User: A phenylalanine on a loop between helices marks this site on a LuxR family transcriptional regulator from Rhodococcus.

Target: MTTASLDHLRPPQIHAVPGQAHPMARGLRRPHLSPREIEVLLHWLRCDSKNEVAAGLFLSIGTVNTHLARIRTKYRDVGRSAPTKAALVARAVQDGLIELHEL

Starting nanobody: QVQLQESGGGLVQAGGSLRLSCAASGSSFRIFATGWYRQAPGKQRELLASITSSGYTNYADSVKDRFTISRDNAKNTVYLQINSLKPEDTAVYYCNSHRLRGRRSPDSYWGQGTQVTVSS

Backbone model:
Amino acid sequence: MTTASLDHLRPPQIHAVPGQAHPMARGLRRPHLSPREIEVLLHWLRCDSKNEVAAGLFLSIGTVNTHLARIRTKYRDVGRSAPTKAALVARAVQDGLIELHEL
Amino acid sequence: QVQLQESGGGLVQAGGSLRLSCAASGSSFRIFATGWYRQAPGKQRELLASITSSGYTNYADSVKDRFTISRDNAKNTVYLQINSLKPEDTAVYYCNSHRLRGRRSPDSYWGQGTQVTVSS
């Protein structure tokens, strides 16, 4: 399926004005995660320890911790605080960053 | 299921340069991170440089001024440019790539190695 053919598959805007965000885009507020942050997040969600994340990405554990702290701050800043790993799993699934069968 | 092939080694005079390649083939280029190592005879394998799928790089202090790691996603290849070569750089150079799958620890794949020999 080409990207050009998908525009007309979107539901019609019932009450939106021209130039406003699509109704589906007004759902959950999404943090702006960098590619590196997404990389660390997804690895963290699939590992049992931060040591495994660090080893897998050739990073120090301190660097892993720094990235995870920044990710949590970004989620908090959009009103979707994720203080635990379980909360991060929920946020990543909600945002389409990972599917449950991948965990 | 992922196969790694190193190339680009050879005999070079001190002060010379080589570009090593680590080409990945198999099920897909879903490699999360790749590291370049070297091992001289009788010595432990040492990590020289690494790159993640996002392009984040790290270098060992001993080589950070002379070596550069890079990647080409279209070719599924990670490169190590090794400049200002010294006889002590003589070793077999290996790439090691990590692939995430499921809920298991990352799969780790090694290439067969490429010999770099630096003459004085």

How do they meet?

Reply: That residue, target Phe58, lies against binder Ala33, Tyr37, Leu47, Ser50 and His98. The binder's CDR2 loop hydrogen-bonds to target Glu39, while CDR3 reaches target His43 and Arg46. All structures and binding effects here, however believable, are computed rather than measured.

User: Call the best design so far the reference, and build each trial on it. Is S53R likely to make the binder stickier?

Reply: No, it is predicted to be less sticky. Binder Ser53 in CDR2 hydrogen-bonds to target Glu39 through both backbone and side chain. Losing the hydroxyl may matter, but the variant has no reliable pose to confirm that.

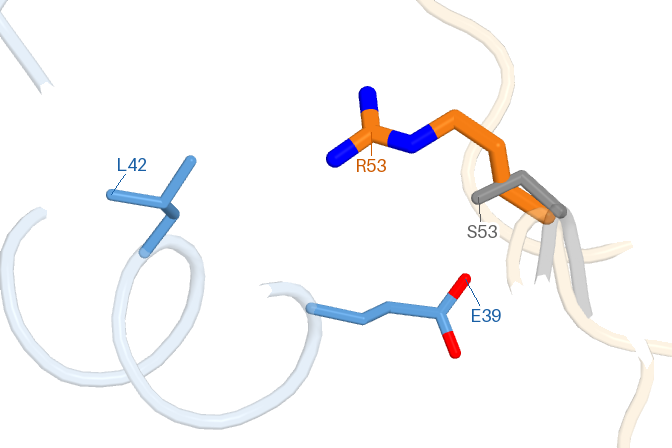
S53R overlaid on the reference pose near target Glu39 and Leu42, with the old side chain gray, the new orange and target residues blue. In every panel, a dashed line is a polar contact in that particular model; the text counts only contacts that most of the models share.

User: Does S54D/R103S raise, lower or preserve binding?

Reply: It lowers predicted binding. Binder Ser54 hydrogen-bonds to target Glu39, and binder Arg103 to the backbone of target Leu103. Aspartate might repel Glu39, but the variant's placement is uncertain and neither mutation can be blamed alone.

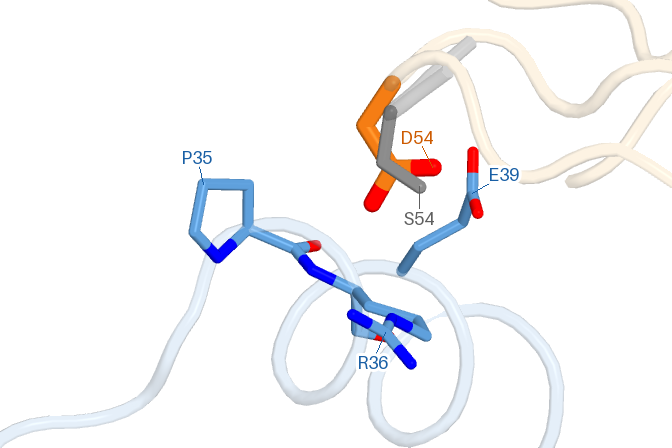
S54D overlaid on the reference pose, with target Pro35, Arg36 and Glu39.

User: With Y56R/L100S, would the complex be more or less stable?

Reply: Less stable, as modelled. Binder Tyr56 rests against target Arg36, and binder Leu100 against target His43 and Arg46. No clear pose emerges, so charge repulsion near Arg36 and lost CDR3 packing are only possibilities.

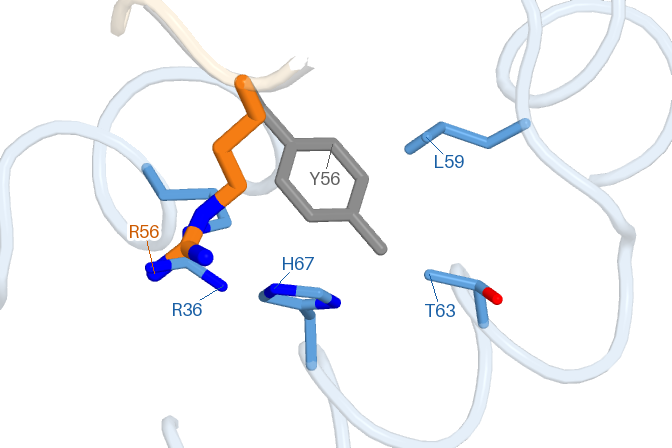
Y56R overlaid on the reference pose, with target Arg36, Leu59, Thr63 and His67.

User: Suppose L100H is present. Is this a poorer binder?

Reply: No, it is predicted to be a better one, and it becomes the reference. In CDR3, histidine keeps leucine's packing against target His43 but loses that against Arg46. A polar ring may suit this spot, though the contacts do not explain the gain.

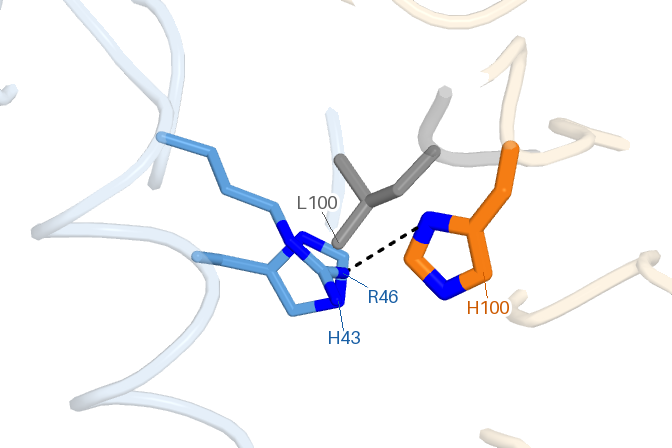
L100H beside target His43 and Arg46.

User: Does P106R weaken the binder?

Reply: No, computed binding is stronger, and the mutation is kept. Binder Pro106 in CDR3 has no steady contact, whereas arginine hydrogen-bonds to the backbone of target Glu52 and lies against Ala55 and Gly56. Its reach probably helps. Binder Arg103 also gains contact with target Glu102.

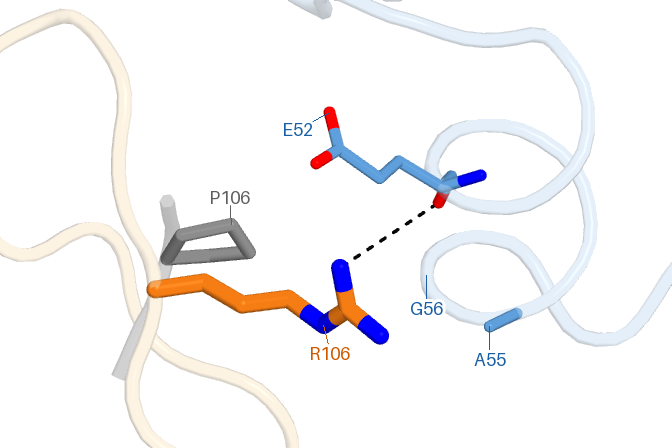
P106R with target Glu52, Ala55 and Gly56.

User: Is Y56F likely to make it stickier?

Reply: No, the prediction is less sticky. The ring still meets target Arg36 without its hydroxyl. Binder His100 gains target Arg46, but binder His98 loses its hydrogen bond to target Gly56, and binder Arg103 leaves target Glu102, suggesting an effect that spreads to CDR3.

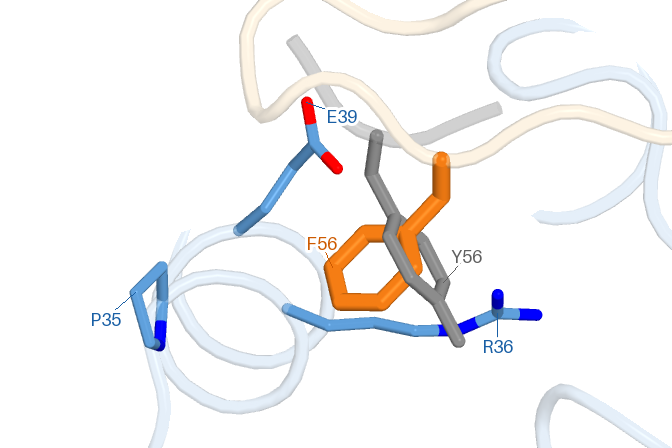
Y56F with target Pro35, Arg36 and Glu39.

User: What does Y56I do to binding?

Reply: It lowers predicted binding sharply. A branched aliphatic side chain replaces the ring lying against target Arg36, and the binder finds no dependable pose. There are no new contacts from which to read a cause.

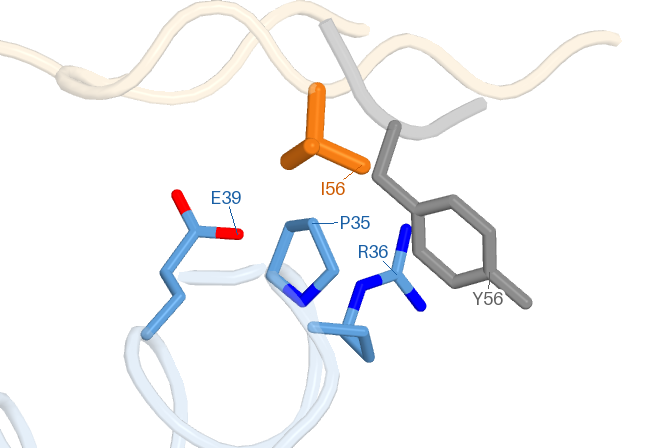
Y56I with target Pro35, Arg36 and Glu39.

User: Would T34V make the complex more or less stable?

Reply: Far less stable, by prediction. Binder Thr34 in CDR1 only grazes target Phe58, and the valine variant cannot be placed reliably. Since the two are similar in size, the hydroxyl may support the binder's own structure.

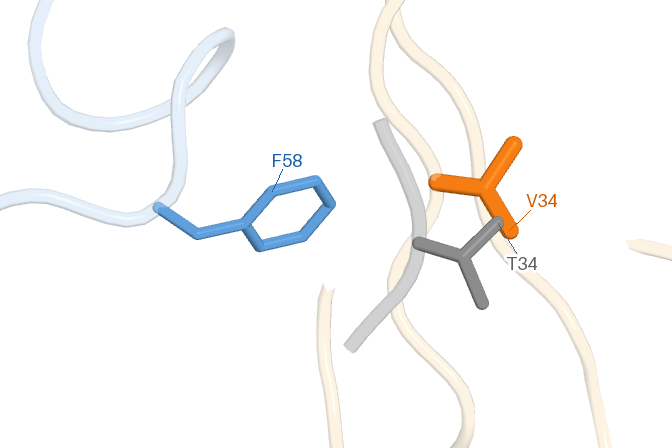
T34V beside target Phe58.

User: Suppose it carries Y56K/N58D. Does it bind more poorly?

Reply: Yes, it is expected to bind much more poorly. Binder Tyr56 leans on target Arg36, while binder Asn58 brushes target Arg36 and Leu59. Both positions become charged, but with no trustworthy pose their effects cannot be separated.

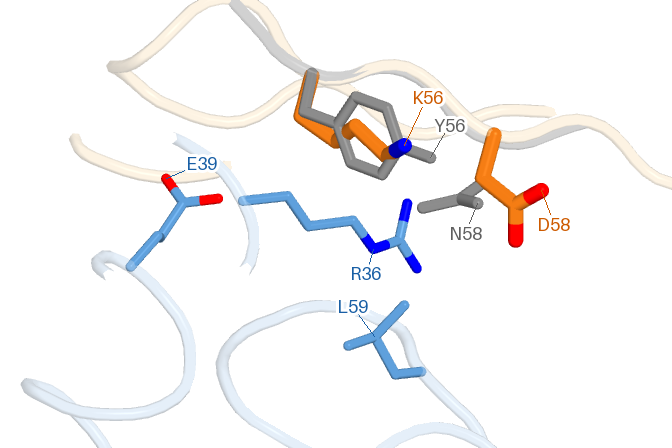
Y56K/N58D overlaid on the reference pose, with target Arg36, Glu39 and Leu59.

User: Does S53R/Y56I make it a weaker binder?

Reply: No, a stronger one in the predictions, and both mutations join the reference. Binder Ser53 now only skims target Glu39, whereas Arg53 bonds to it through its backbone. Binder Ile56 keeps target Arg36 and adds Leu59 and His67. Binder Ala33 and Thr52 gain target Leu57, and binder Ser50 bonds to the target's Phe58 backbone, though binder Arg106 loses its bond to target Glu52.

Each mutation loses alone, S53R in the starting design and Y56I in this same background. They appear to depend on each other, perhaps by reseating CDR2.

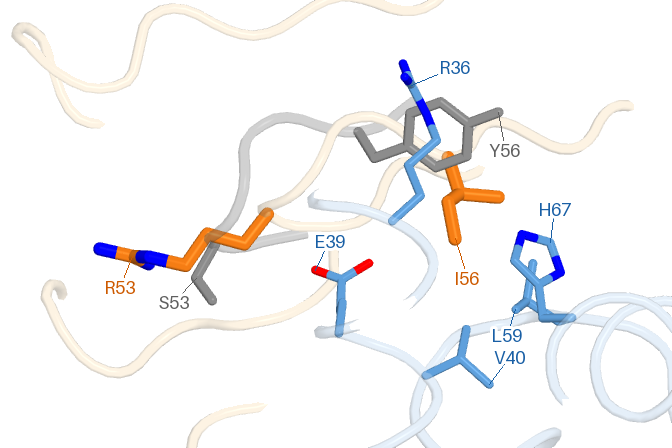
S53R/Y56I with target Arg36, Glu39, Val40, Leu59 and His67.

User: Is the reversal H100L likely to make it stickier?

Reply: No, it is modelled as far less sticky, with no settled pose. Binder His100 has only marginal contact with target His43 and Arg46 here, so the size of the loss is unexplained. Still, histidine beats leucine in both backgrounds.

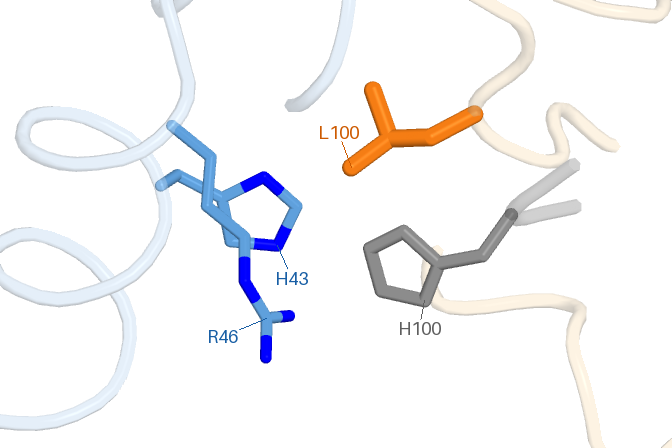
H100L overlaid on the reference pose, with target His43 and Arg46.

User: Does I56T raise, lower or preserve binding?

Reply: It greatly lowers computed binding. Threonine keeps target Arg36 but gives up Leu59 and His67, probably because it is smaller and more polar. Binder Thr57 gains a backbone bond to target Arg36, but binder Ala33 and Thr52 lose target Leu57, and binder Ser50 loses its bond to target Phe58.

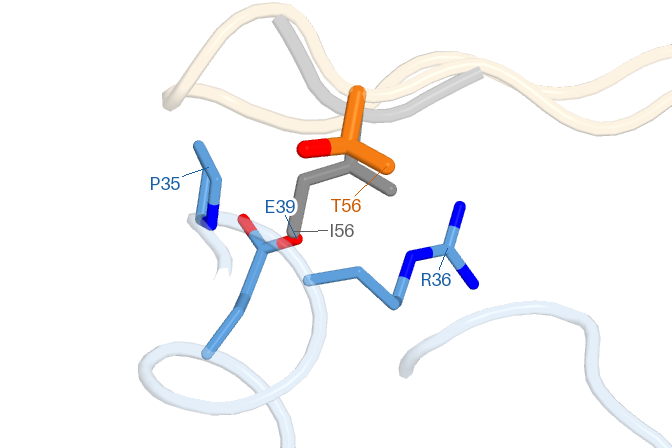
I56T with the reference overlaid on the new pose, near target Pro35, Arg36 and Glu39.

User: If R104Y goes in, is the complex more or less stable?

Reply: It is predicted to be much less stable. Binder Arg104 in CDR3 lies along target Arg46, hydrogen-bonds to its backbone and forms a salt bridge with target Asp48. Tyrosine retains only the packing, which suggests the charged group matters. Binder Arg103 also loses its packing with target His101.

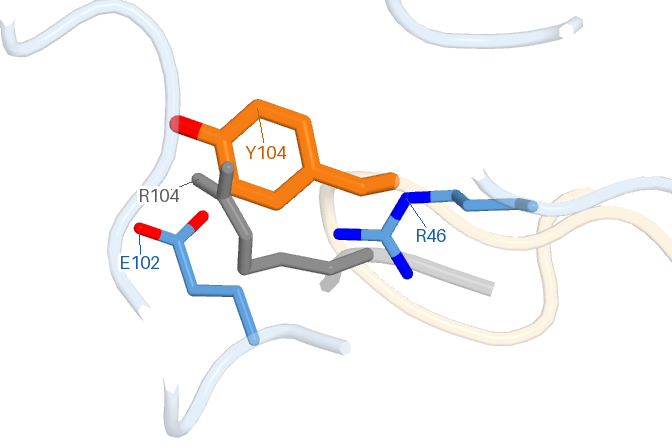
R104Y with the reference overlaid on the new pose, near target Arg46 and Glu102.

User: With G55Y present, would this be a poorer binder?

Reply: Yes, a far poorer one, as computed. Binder Gly55 makes a backbone hydrogen bond to target Arg36, and the variant has no convincing placement. This CDR2 turn may need glycine's flexibility or lack room for a ring.

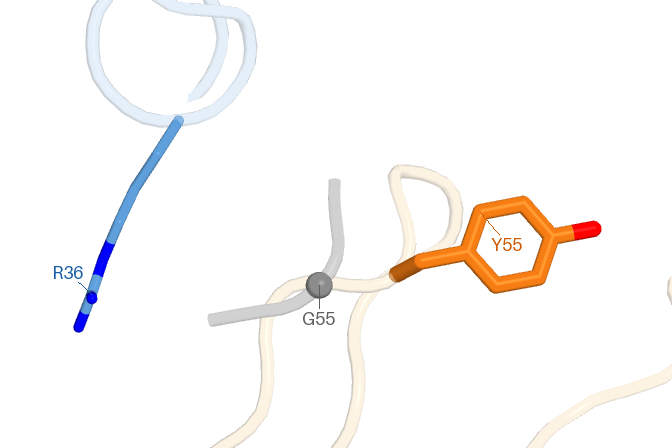
G55Y beside target Arg36.

User: Does R106N weaken binding?

Reply: Yes, predicted binding is much weaker. Binder Arg106 still rests on target Gly56, while asparagine makes no lasting contact, probably for lack of reach. Binder Arg103 gains target Leu103, but binder Ala33, Ser50 and Ser54 lose interactions with target Leu57, Phe58 and Arg36, respectively.

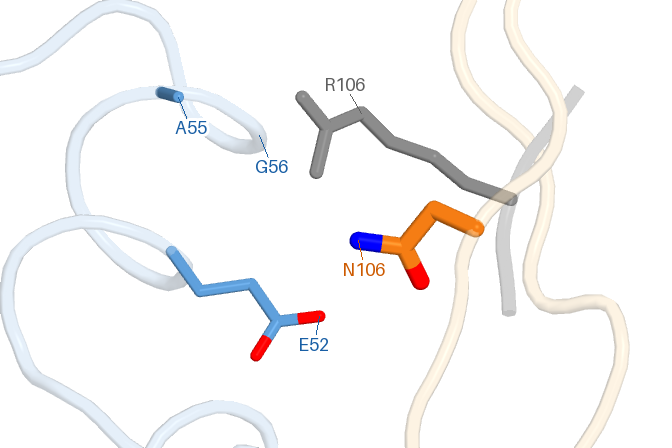
R106N with target Glu52, Ala55 and Gly56.

User: Is G35T likely to make the nanobody stickier?

Reply: No, it is expected to be far less sticky. Binder Gly35, at the end of CDR1, sits just within reach of target Phe58. Threonine may crowd that ring, though the pose is too uncertain to tell.

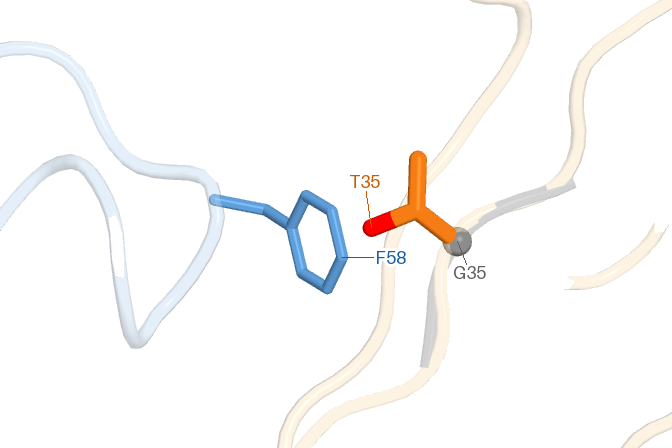
G35T overlaid on the reference pose, with target Phe58.

User: Is binding raised, lowered or preserved by I56V?

Reply: It is lowered a great deal in the predictions. Valine, one carbon shorter, meets target Pro35 and Arg36 but misses Leu59 and His67. Binder Ser54 and Gly55 lose interactions with target Arg36, as does binder Arg103 with target His101. Hydrophobicity alone seems insufficient without isoleucine's shape.

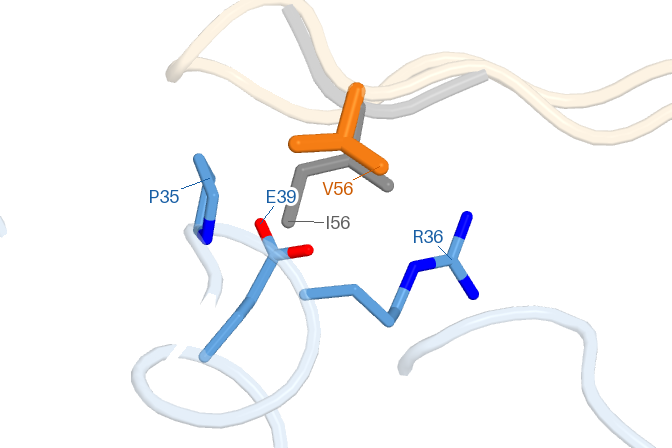
I56V with the reference overlaid on the new pose, near target Pro35, Arg36 and Glu39.

User: Would S50G leave the complex more or less stable?

Reply: More stable, as modelled, so this becomes the reference. Binder Ser50 presses against target Phe58 and hydrogen-bonds to its backbone, while glycine hardly reaches it. However, binder Thr52 and Asn58 now pack against target Leu59. Removing the side chain may let CDR2 settle closer, outweighing the lost bond.

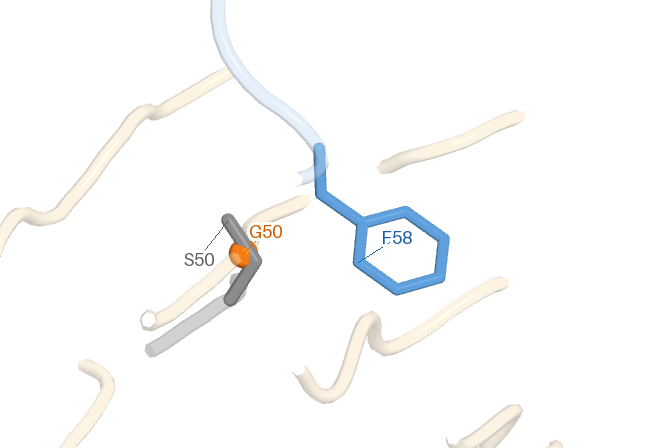
S50G beside target Phe58.

User: Suppose F32G/S54W is added. Is the binder poorer?

Reply: Yes, it is predicted to be poorer. Binder Phe32 in CDR1 covers target His43, Gly56 and Leu57, all of which glycine gives up. Binder Trp54 adds target Pro35 and a backbone bond to Arg36, but lacks serine's side-chain bond to Glu39. Binder Leu47 also loses target Phe58, and binder Arg103 loses target His101. Either mutation could be responsible.

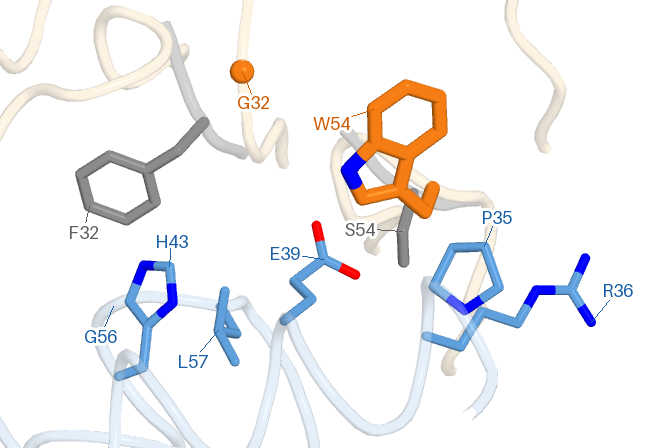
F32G/S54W with target Pro35, Arg36, Glu39, His43, Gly56 and Leu57.

User: Which design is best overall?

Reply: The one carrying S50G/S53R/Y56I/L100H/P106R, which is predicted to bind far better than the start, with a confidently modelled interface.

Its sequence: QVQLQESGGGLVQAGGSLRLSCAASGSSFRIFATGWYRQAPGKQRELLAGITRSGITNYADSVKDRFTISRDNAKNTVYLQINSLKPEDTAVYYCNSHRHRGRRSRDSYWGQGTQVTVSS

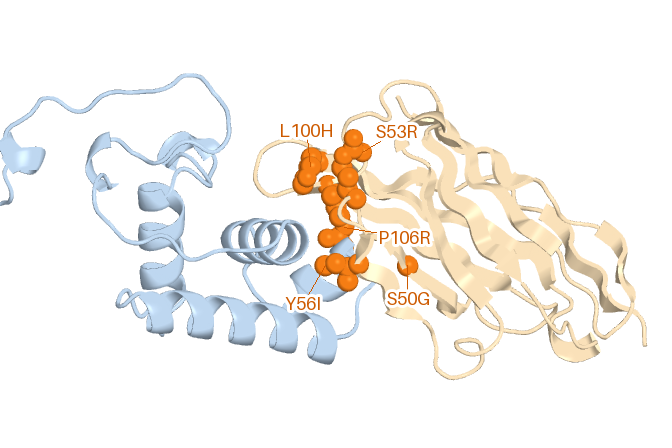
The final complex, with the target pale blue, the binder pale orange and side chains that differ from the start as orange spheres.

User: What does this target want from a binder?

Reply: The predictions favor a cradle for target Phe58, formed by binder Ala33, Tyr37, Leu47, Asn96 and His98, with glycines at 35 and 50 and Phe32 covering nearby target Leu57. In CDR2, they favor the hydroxyls of Thr52 and Ser54 facing target Glu39, glycine at 55, and Ile56 against target Arg36, Leu59 and His67, provided binder Arg53 accompanies it. In CDR3, they favor histidine at 100 and long, positive side chains: Arg103 by target His101 and Glu102, Arg104 at target Asp48, and Arg106 over target Gly56.

They argue against adding bulk at binder positions 35 and 55, replacing Thr34 with valine, shortening Ile56 or Arg106, and removing the charge at 104. They also caution against judging CDR2 mutations only one at a time, since neighbors that lose separately can win together.